Interviewer: How does a nanobody grip a surface where oily side chains lie among acidic groups and lysines? That is the problem at this site on a P44/Msp2 family outer membrane protein from Wolbachia.

The target is: MKKLLTLVVCCSLSAPSFGVDWIRDKIYISIPLDIKQSAIGYHYTDNVKVLIQPFDIGALVNLQYRYEFTNTDITPYISAGMGAIKDDEYYFLYKVSAGANLPLSERTSIFAGYSVLEVSSKYNHGIELGMNFNL

The starting nanobody is: QLQLVETGGGLVKPGGSLRLSCVVSGFTVSGSILAWVRQAPGKELEWVSSIIDVLGLTYYEDSVKGRFTISTDNAKNTLYLQMSSLKPEDTAVYYCARPRTLDGGGDYSHWGQGTQVTVSS

Backbone model:
């Protein structure tokens, strides 16, 4: 996890000469209380985010939609994702979640929600809490 | 060479506790999916618990939920099973294993030698 996050930041900083500054401005880091669920996020549009959760033996890719209201800064979200890990066998992952995001500053926000993760017909669910950091 | 070695079994009275250990060599616990299974005298293998450490996920057979806890220590490359509120029905040889399915469909690629747990007055 830590090495992959470091690599993404380094690549974002070290590639300005090819006009990738607008990509670097759209990258964020999502750090939940369960650090194993950390993700690298991309602001595809104001409302649509793409998140990659890397693991040592696989990854999970999420697509998140955030609603924006004109009268409040709170943005509810829904997300869905899929991925895989490989040990002896491949195990496919499917995740859905919903919650709300609250901006604290231009560069930071907090989120709280609920997620369901399926691995090989087994389900885990629970609260997701954390912070997002724009680079 | 892949190796799994179980320890920590013994004789305990009903209501007691034991912690089983499984020292793994040849592969990393953190990069693996691991399970505890058991076999009571004259019975078939029964899946007890599984862990997917990279996802932080644990699974338990219904009869042990709330009593047993599976965990890992990545620094020692060791898998644990903390057993509490033990019952005579928990008497079995306990194995750590590398499963091919999460639900313990009886298809495991690697096994330890087992450790005996006896729950008796």
């Amino acid at each position: 996890m830590k090495k992959l996050l470091t690599l993404v930041v380094c690549c974002s900083l070290s590639a300005p000469s090819f006009g990738v500054d607008w990509i670097r401005d759209k990258i964020y880091i999502s750090i939940p209380l369960d650090i194993k669920q950390s993700a690298i996020g991309y602001h595809y549009t104001d409302n649509v985010k793409v998140l990659i959760q890397p693991f040592d033996i696989g990854a999970l890719v999420n697509l998140q939609y955030r609603y924006e209201f004109t009268n409040t800064d709170i943005t509810p979200y829904i997300s869905a994702g899929m991925g895989a890990i490989k040990d002896d066998e491949y195990y496919f992952l499917y995740k859905v979640s919903a919650g709300a995001n609250l901006p604290l500053s231009e560069r930071t926000s907090i989120f709280a929600g609920y997620s369901v993760l399926e691995v090989s017909s087994k389900y885990n669910h629970g609260i997701e809490l954390g912070m997002n950091f724009n680079l | 060479q892949l190796q799994l070695v179980e320890t920590g079994g013994g004789l305990v009275k009903p209501g007691g506790s034991l912690r089983l250990s499984c020292v793994v060599s040849g592969f990393t616990v953190s990069g693996s999916i691991l399970a505890w299974v058991r076999q009571a005298p004259g019975k078939e293998l029964e899946w007890v618990s599984s862990i997917i450490d990279v996802l932080g996920l644990t699974y338990y057979e219904d009869s042990v939920k709330g009593r047993f806890t599976i965990s890992t220590d990545n620094a020692k490359n060791t898998l644990y099973l903390q057993m509490s509120s033990l019952k005579p029905e928990d008497t079995a040889v306990y194995y750590c294993a590398r499963p091919r399915t999460l639900d313990g469909g009886g298809d495991y690629s690697h096994w330890g030698q087992g450790t005996q747990v006896t729950v008796s007055s």

Designer: Every structure and outcome here is a prediction, with no measured affinity behind it. Numbering runs sequentially along each chain, without an antibody scheme. Each design edits the baseline, the best nanobody so far.

Interviewer: What comes of serine 32 to asparagine with threonine 101 to methionine?

Designer: Predicted affinity is lower. Ser32 in CDR1 only grazes target Asp87, as Thr101 in CDR3 does target Tyr91. The edited binder has no reliable placement, so the cause is unclear.

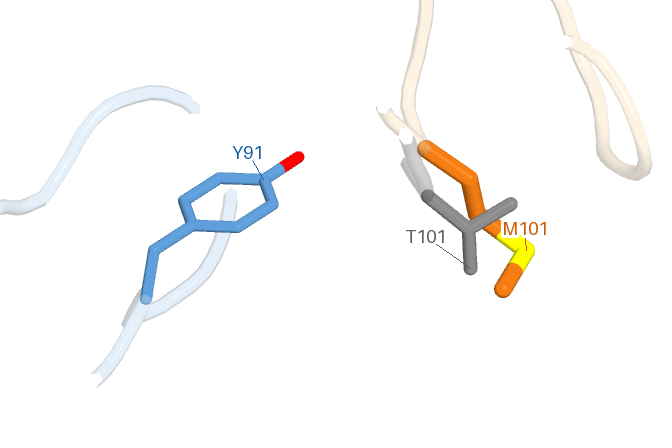
Threonine 101 to methionine near target Tyr91, with the old side chain gray, the new orange and target residues blue. Here and below, any dashes link polar atoms that lie close in one sampled model; the text follows the consensus of the predictions, so the two can differ.

Interviewer: And leucine 57 to valine with tyrosine 59 to phenylalanine, in CDR2?

Designer: Predicted affinity is higher, and both enter the baseline. Val57 keeps target Asn124 and adds Leu117. Without the hydroxyl, Phe59 gives up a hydrogen bond to Asn124 but packs against target Val119 and Tyr123 as well as Lys122 and Asn124. Broader packing may outweigh that bond, though neither edit is isolated.

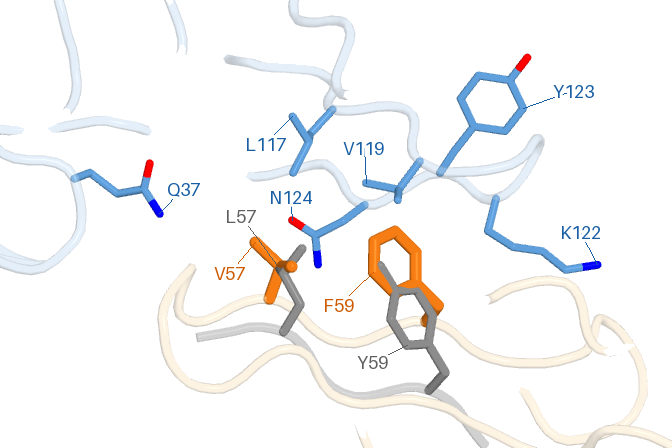
Leucine 57 to valine and tyrosine 59 to phenylalanine, near target Leu117, Val119, Lys122, Tyr123 and Asn124.

Interviewer: Serine 32 to asparagine with leucine 55 to glutamine?

Designer: Much lower predicted affinity, with no dependable pose. Binder Leu55 nestles against target Phe55, Ile85 and Leu93. A polar amide probably suits that oily patch poorly, although Asn32 may contribute.

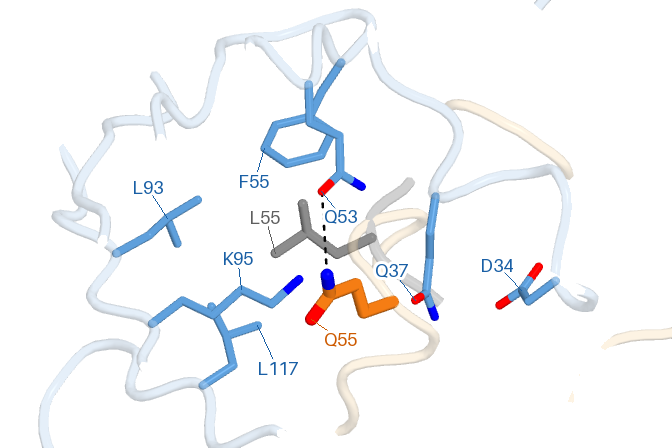
Leucine 55 to glutamine, near target Gln37, Phe55 and Leu93.

Interviewer: What about isoleucine 33 to valine with valine 57 to leucine?

Designer: The pair lowers predicted affinity. The shorter Val33 keeps its backbone hydrogen bond to target Asp87 but stops packing against it. Leu57 touches the same partners as valine, while binder Phe59 loses target Val119, perhaps displaced by its larger neighbor.

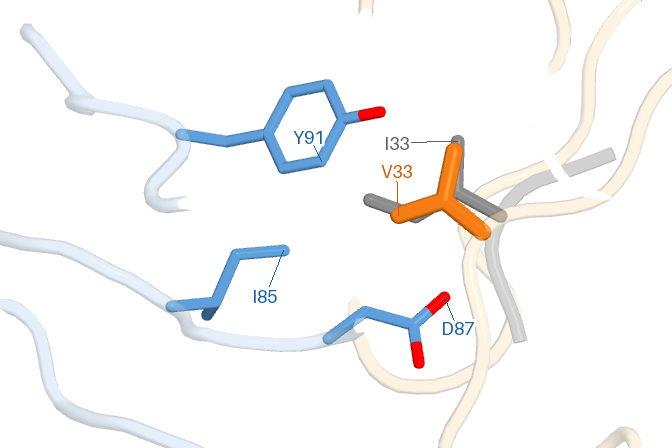
Isoleucine 33 to valine, near target Ile85, Asp87 and Tyr91.

Interviewer: Glycine 56 to histidine with aspartate 103 to glutamine?

Designer: Predicted affinity is lower. His56 gains a hydrogen bond to target Asp34 and leans on Lys36, while Gln103 trades target Lys122 for Ser120. Binder Ile52 and Val57 lose target Ile85 and Leu117 respectively, so the new contacts may cost hydrophobic packing.

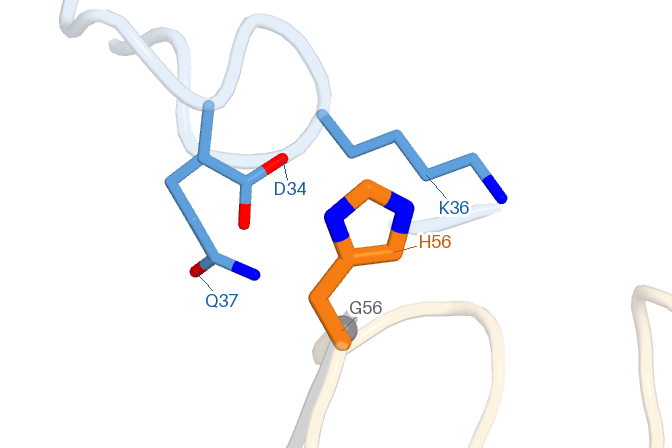
Glycine 56 to histidine, near target Asp34, Lys36 and Gln37.

Interviewer: How does isoleucine 33 to tyrosine fare with phenylalanine 59 to tryptophan?

Designer: This design has lower predicted affinity. Tyr33 stops packing against target Asp87. Trp59 hydrogen-bonds to the target's Tyr123 backbone but retains only Lys122 as a packing partner. The larger rings may fit less snugly.

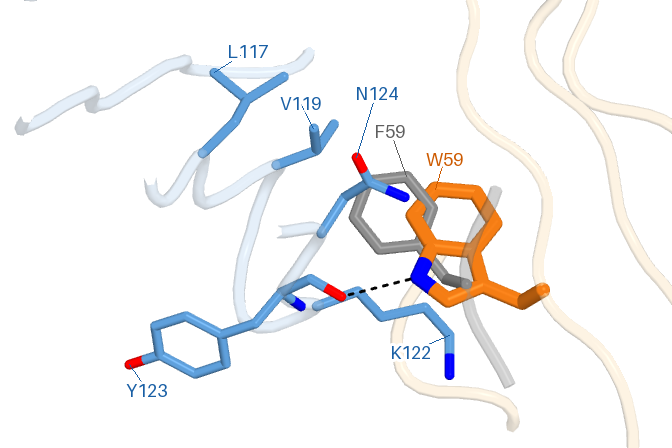
Phenylalanine 59 to tryptophan, near target Val119, Lys122 and Tyr123.

Interviewer: Serine 32 to aspartate with leucine 102 to isoleucine?

Designer: Predicted affinity is far lower, and the pose is uncertain. Asp32 could repel target Asp87, and isoleucine's earlier branching could spoil Leu102's fit against target Val119 and Lys122. Both explanations are conjecture.

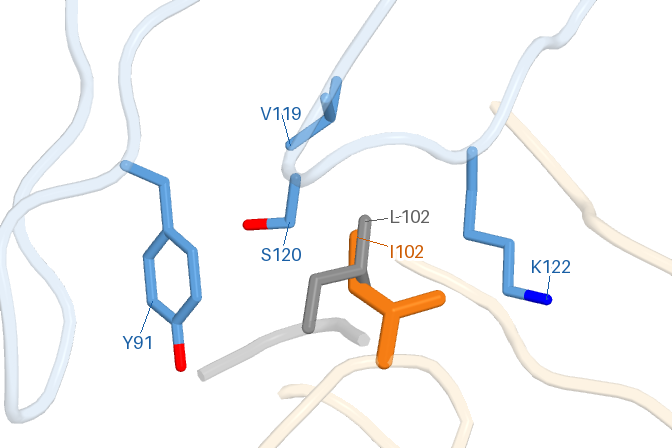
Leucine 102 to isoleucine, near target Val119 and Lys122.

Interviewer: And glycine 31 to asparagine with isoleucine 33 to valine, in CDR1?

Designer: Together they give higher predicted affinity and join the baseline. Asn31 rests against target Ile57, which glycine hardly reaches. Val33 keeps target Tyr91 and the backbone bond to Asp87. The added packing plausibly helps, but Asn31 is not assessed alone.

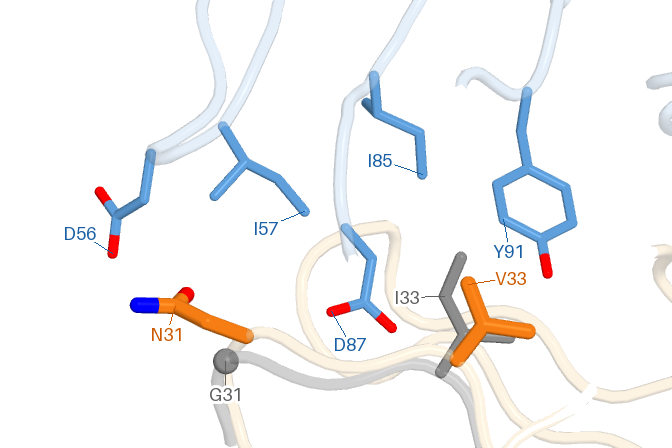
Glycine 31 to asparagine and isoleucine 33 to valine, near target Ile57, Asp87 and Tyr91.

Interviewer: Phenylalanine 59 to leucine with arginine 98 to alanine?

Designer: Predicted affinity is much lower. Leu59 loses target Val119 and Tyr123. In CDR3, alanine cannot replace Arg98's salt bridge to target Asp87 or its contact with Asp88. Either loss could matter.

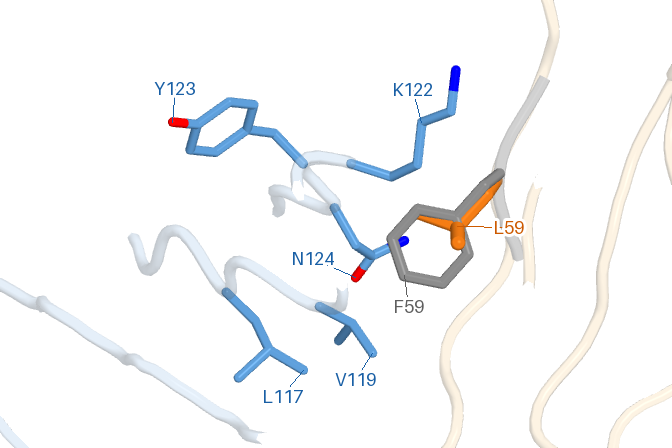
Phenylalanine 59 to leucine, near target Val119, Lys122 and Tyr123.

Interviewer: What of valine 33 to isoleucine with aspartate 53 to arginine?

Designer: That lowers predicted affinity. Ile33 regains packing against target Asp87, but Arg53 replaces a salt bridge to target Lys36 with neighboring positive charges. Repulsion is the likelier cause.

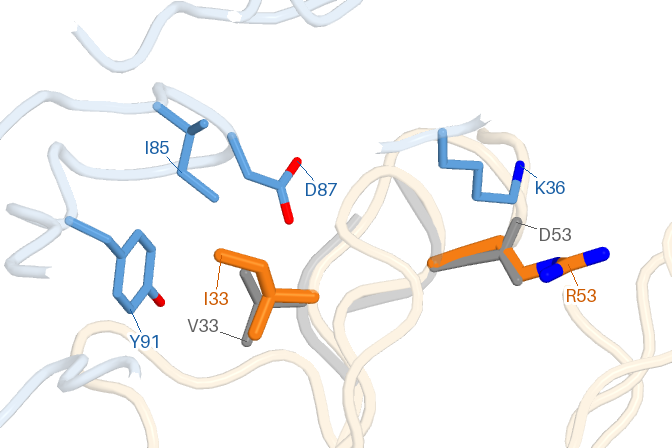
Valine 33 to isoleucine and aspartate 53 to arginine, near target Lys36, Asp87 and Tyr91.

Interviewer: Glycine 104 to proline?

Designer: Predicted affinity is higher, making this the baseline. Glycine has no stable contact, and proline only brushes target Ser121. Elsewhere, binder Thr101 gains a backbone hydrogen bond to target Tyr91 and binder Ile52 reaches target Val119, while binder Thr58 loses its backbone bond to target Asn124. Proline may stiffen CDR3 into a useful shape.

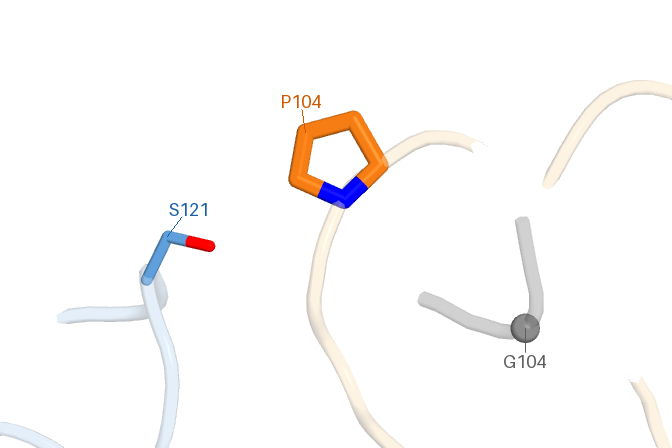
Glycine 104 to proline near target Ser121, with the old binder overlaid on the new pose.

Interviewer: Valine 33 to leucine with leucine 55 to glycine?

Designer: Far lower predicted affinity, without a trustworthy pose. Glycine removes the side chain covering target Phe55, Ile85 and Leu93 and probably loosens CDR2. Leu33 might also fit poorly beside target Tyr91.

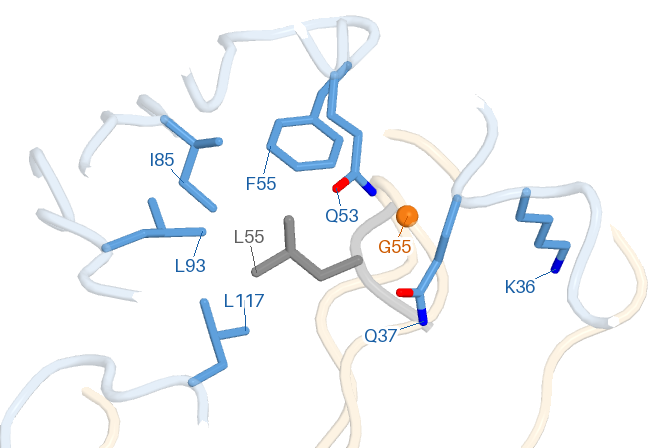
Leucine 55 to glycine, near target Phe55, Ile85 and Leu93.

Interviewer: How about threonine 58 to glycine?

Designer: Predicted affinity comes out lower. Thr58 scarcely meets target Asn124, whereas Gly58 makes a backbone hydrogen bond to it, so local contacts don't explain the result. Farther away, binder Arg100 loses its salt bridge to target Glu89, suggesting a wider shift.

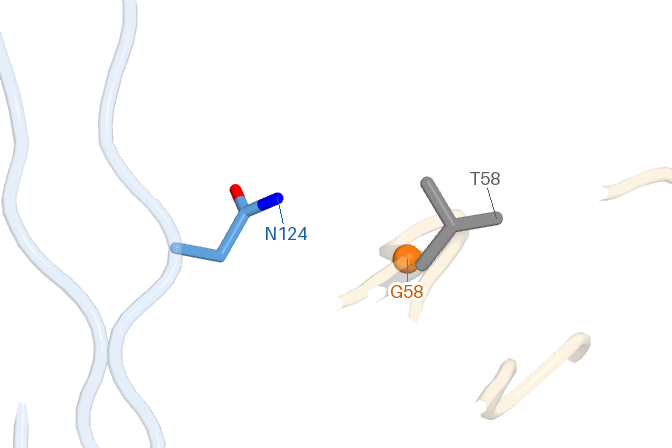
Threonine 58 to glycine, near target Asn124.

Interviewer: Valine 33 to glycine?

Designer: This edit alone makes predicted affinity much lower. The backbone bond to target Asp87 survives, but packing against Tyr91 disappears, as does binder Arg100's bridge to target Glu89. Valine's bulk probably helps seat this region.

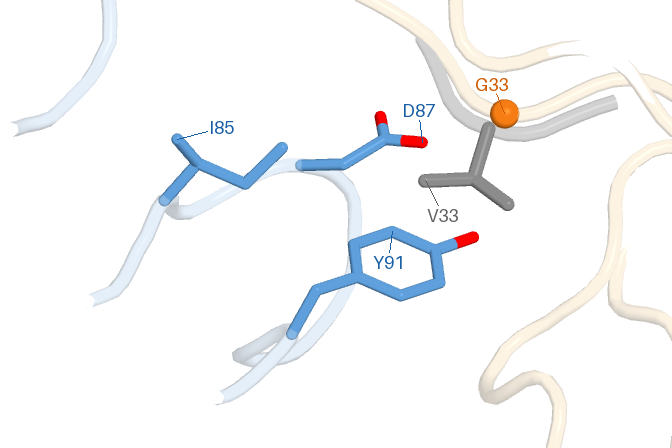
Valine 33 to glycine, near target Ile85, Asp87 and Tyr91.

Interviewer: Leucine 55 to proline with arginine 98 to leucine?

Designer: Predicted affinity is far lower, and no convincing pose emerges. Proline could disturb both Leu55's hydrophobic packing and its backbone bond to target Gln37, while Leu98 has no charge to offer target Asp87.

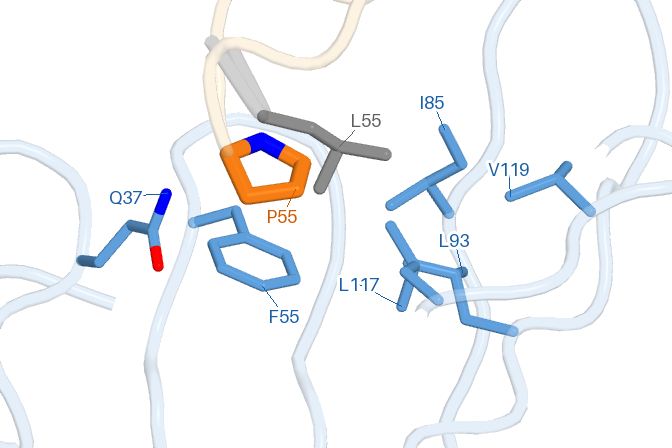
Leucine 55 to proline, near target Gln37, Phe55 and Leu93.

Interviewer: Which design is best overall?

Designer: The one carrying Asn31, Val33, Val57, Phe59 and Pro104. Its predicted affinity is far higher than the start's, and its interface is modelled with confidence.

Its sequence is: QLQLVETGGGLVKPGGSLRLSCVVSGFTVSNSVLAWVRQAPGKELEWVSSIIDVLGVTFYEDSVKGRFTISTDNAKNTLYLQMSSLKPEDTAVYYCARPRTLDPGGDYSHWGQGTQVTVSS

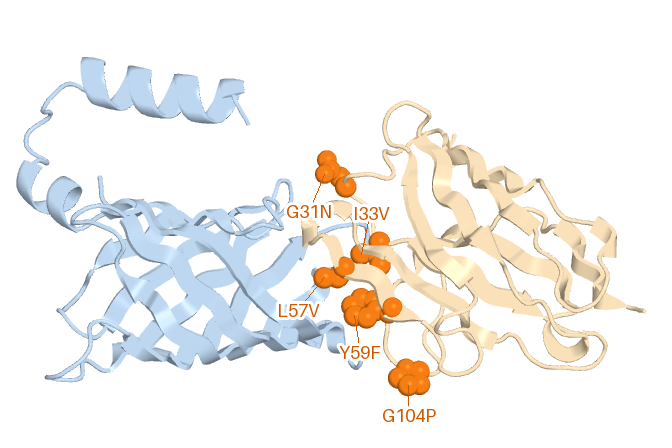
The final complex, target pale blue and binder pale orange, with side chains that differ from the start as orange spheres.

Interviewer: So what does this target want?

Designer: The predictions favor well-fitted hydrophobic side chains: Leu55 against target Phe55, Ile85 and Leu93, Val33 against target Tyr91, and Phe59 and Leu102 against target Val119 and Lys122. They also favor complementary charges, with Asp53 facing target Lys36, and Arg98 and Arg100 facing the target's acidic loop from Asp87 to Glu89. Asn31, a compact Val57 and a rigid Pro104 accompany these, though paired edits leave much of the individual credit uncertain.

They argue against glycine at binder positions 33 and 58 and, more tentatively, against replacing Ser32, Leu55 or Phe59, enlarging Gly56, neutralizing Arg98, or placing positive charge beside target Lys36.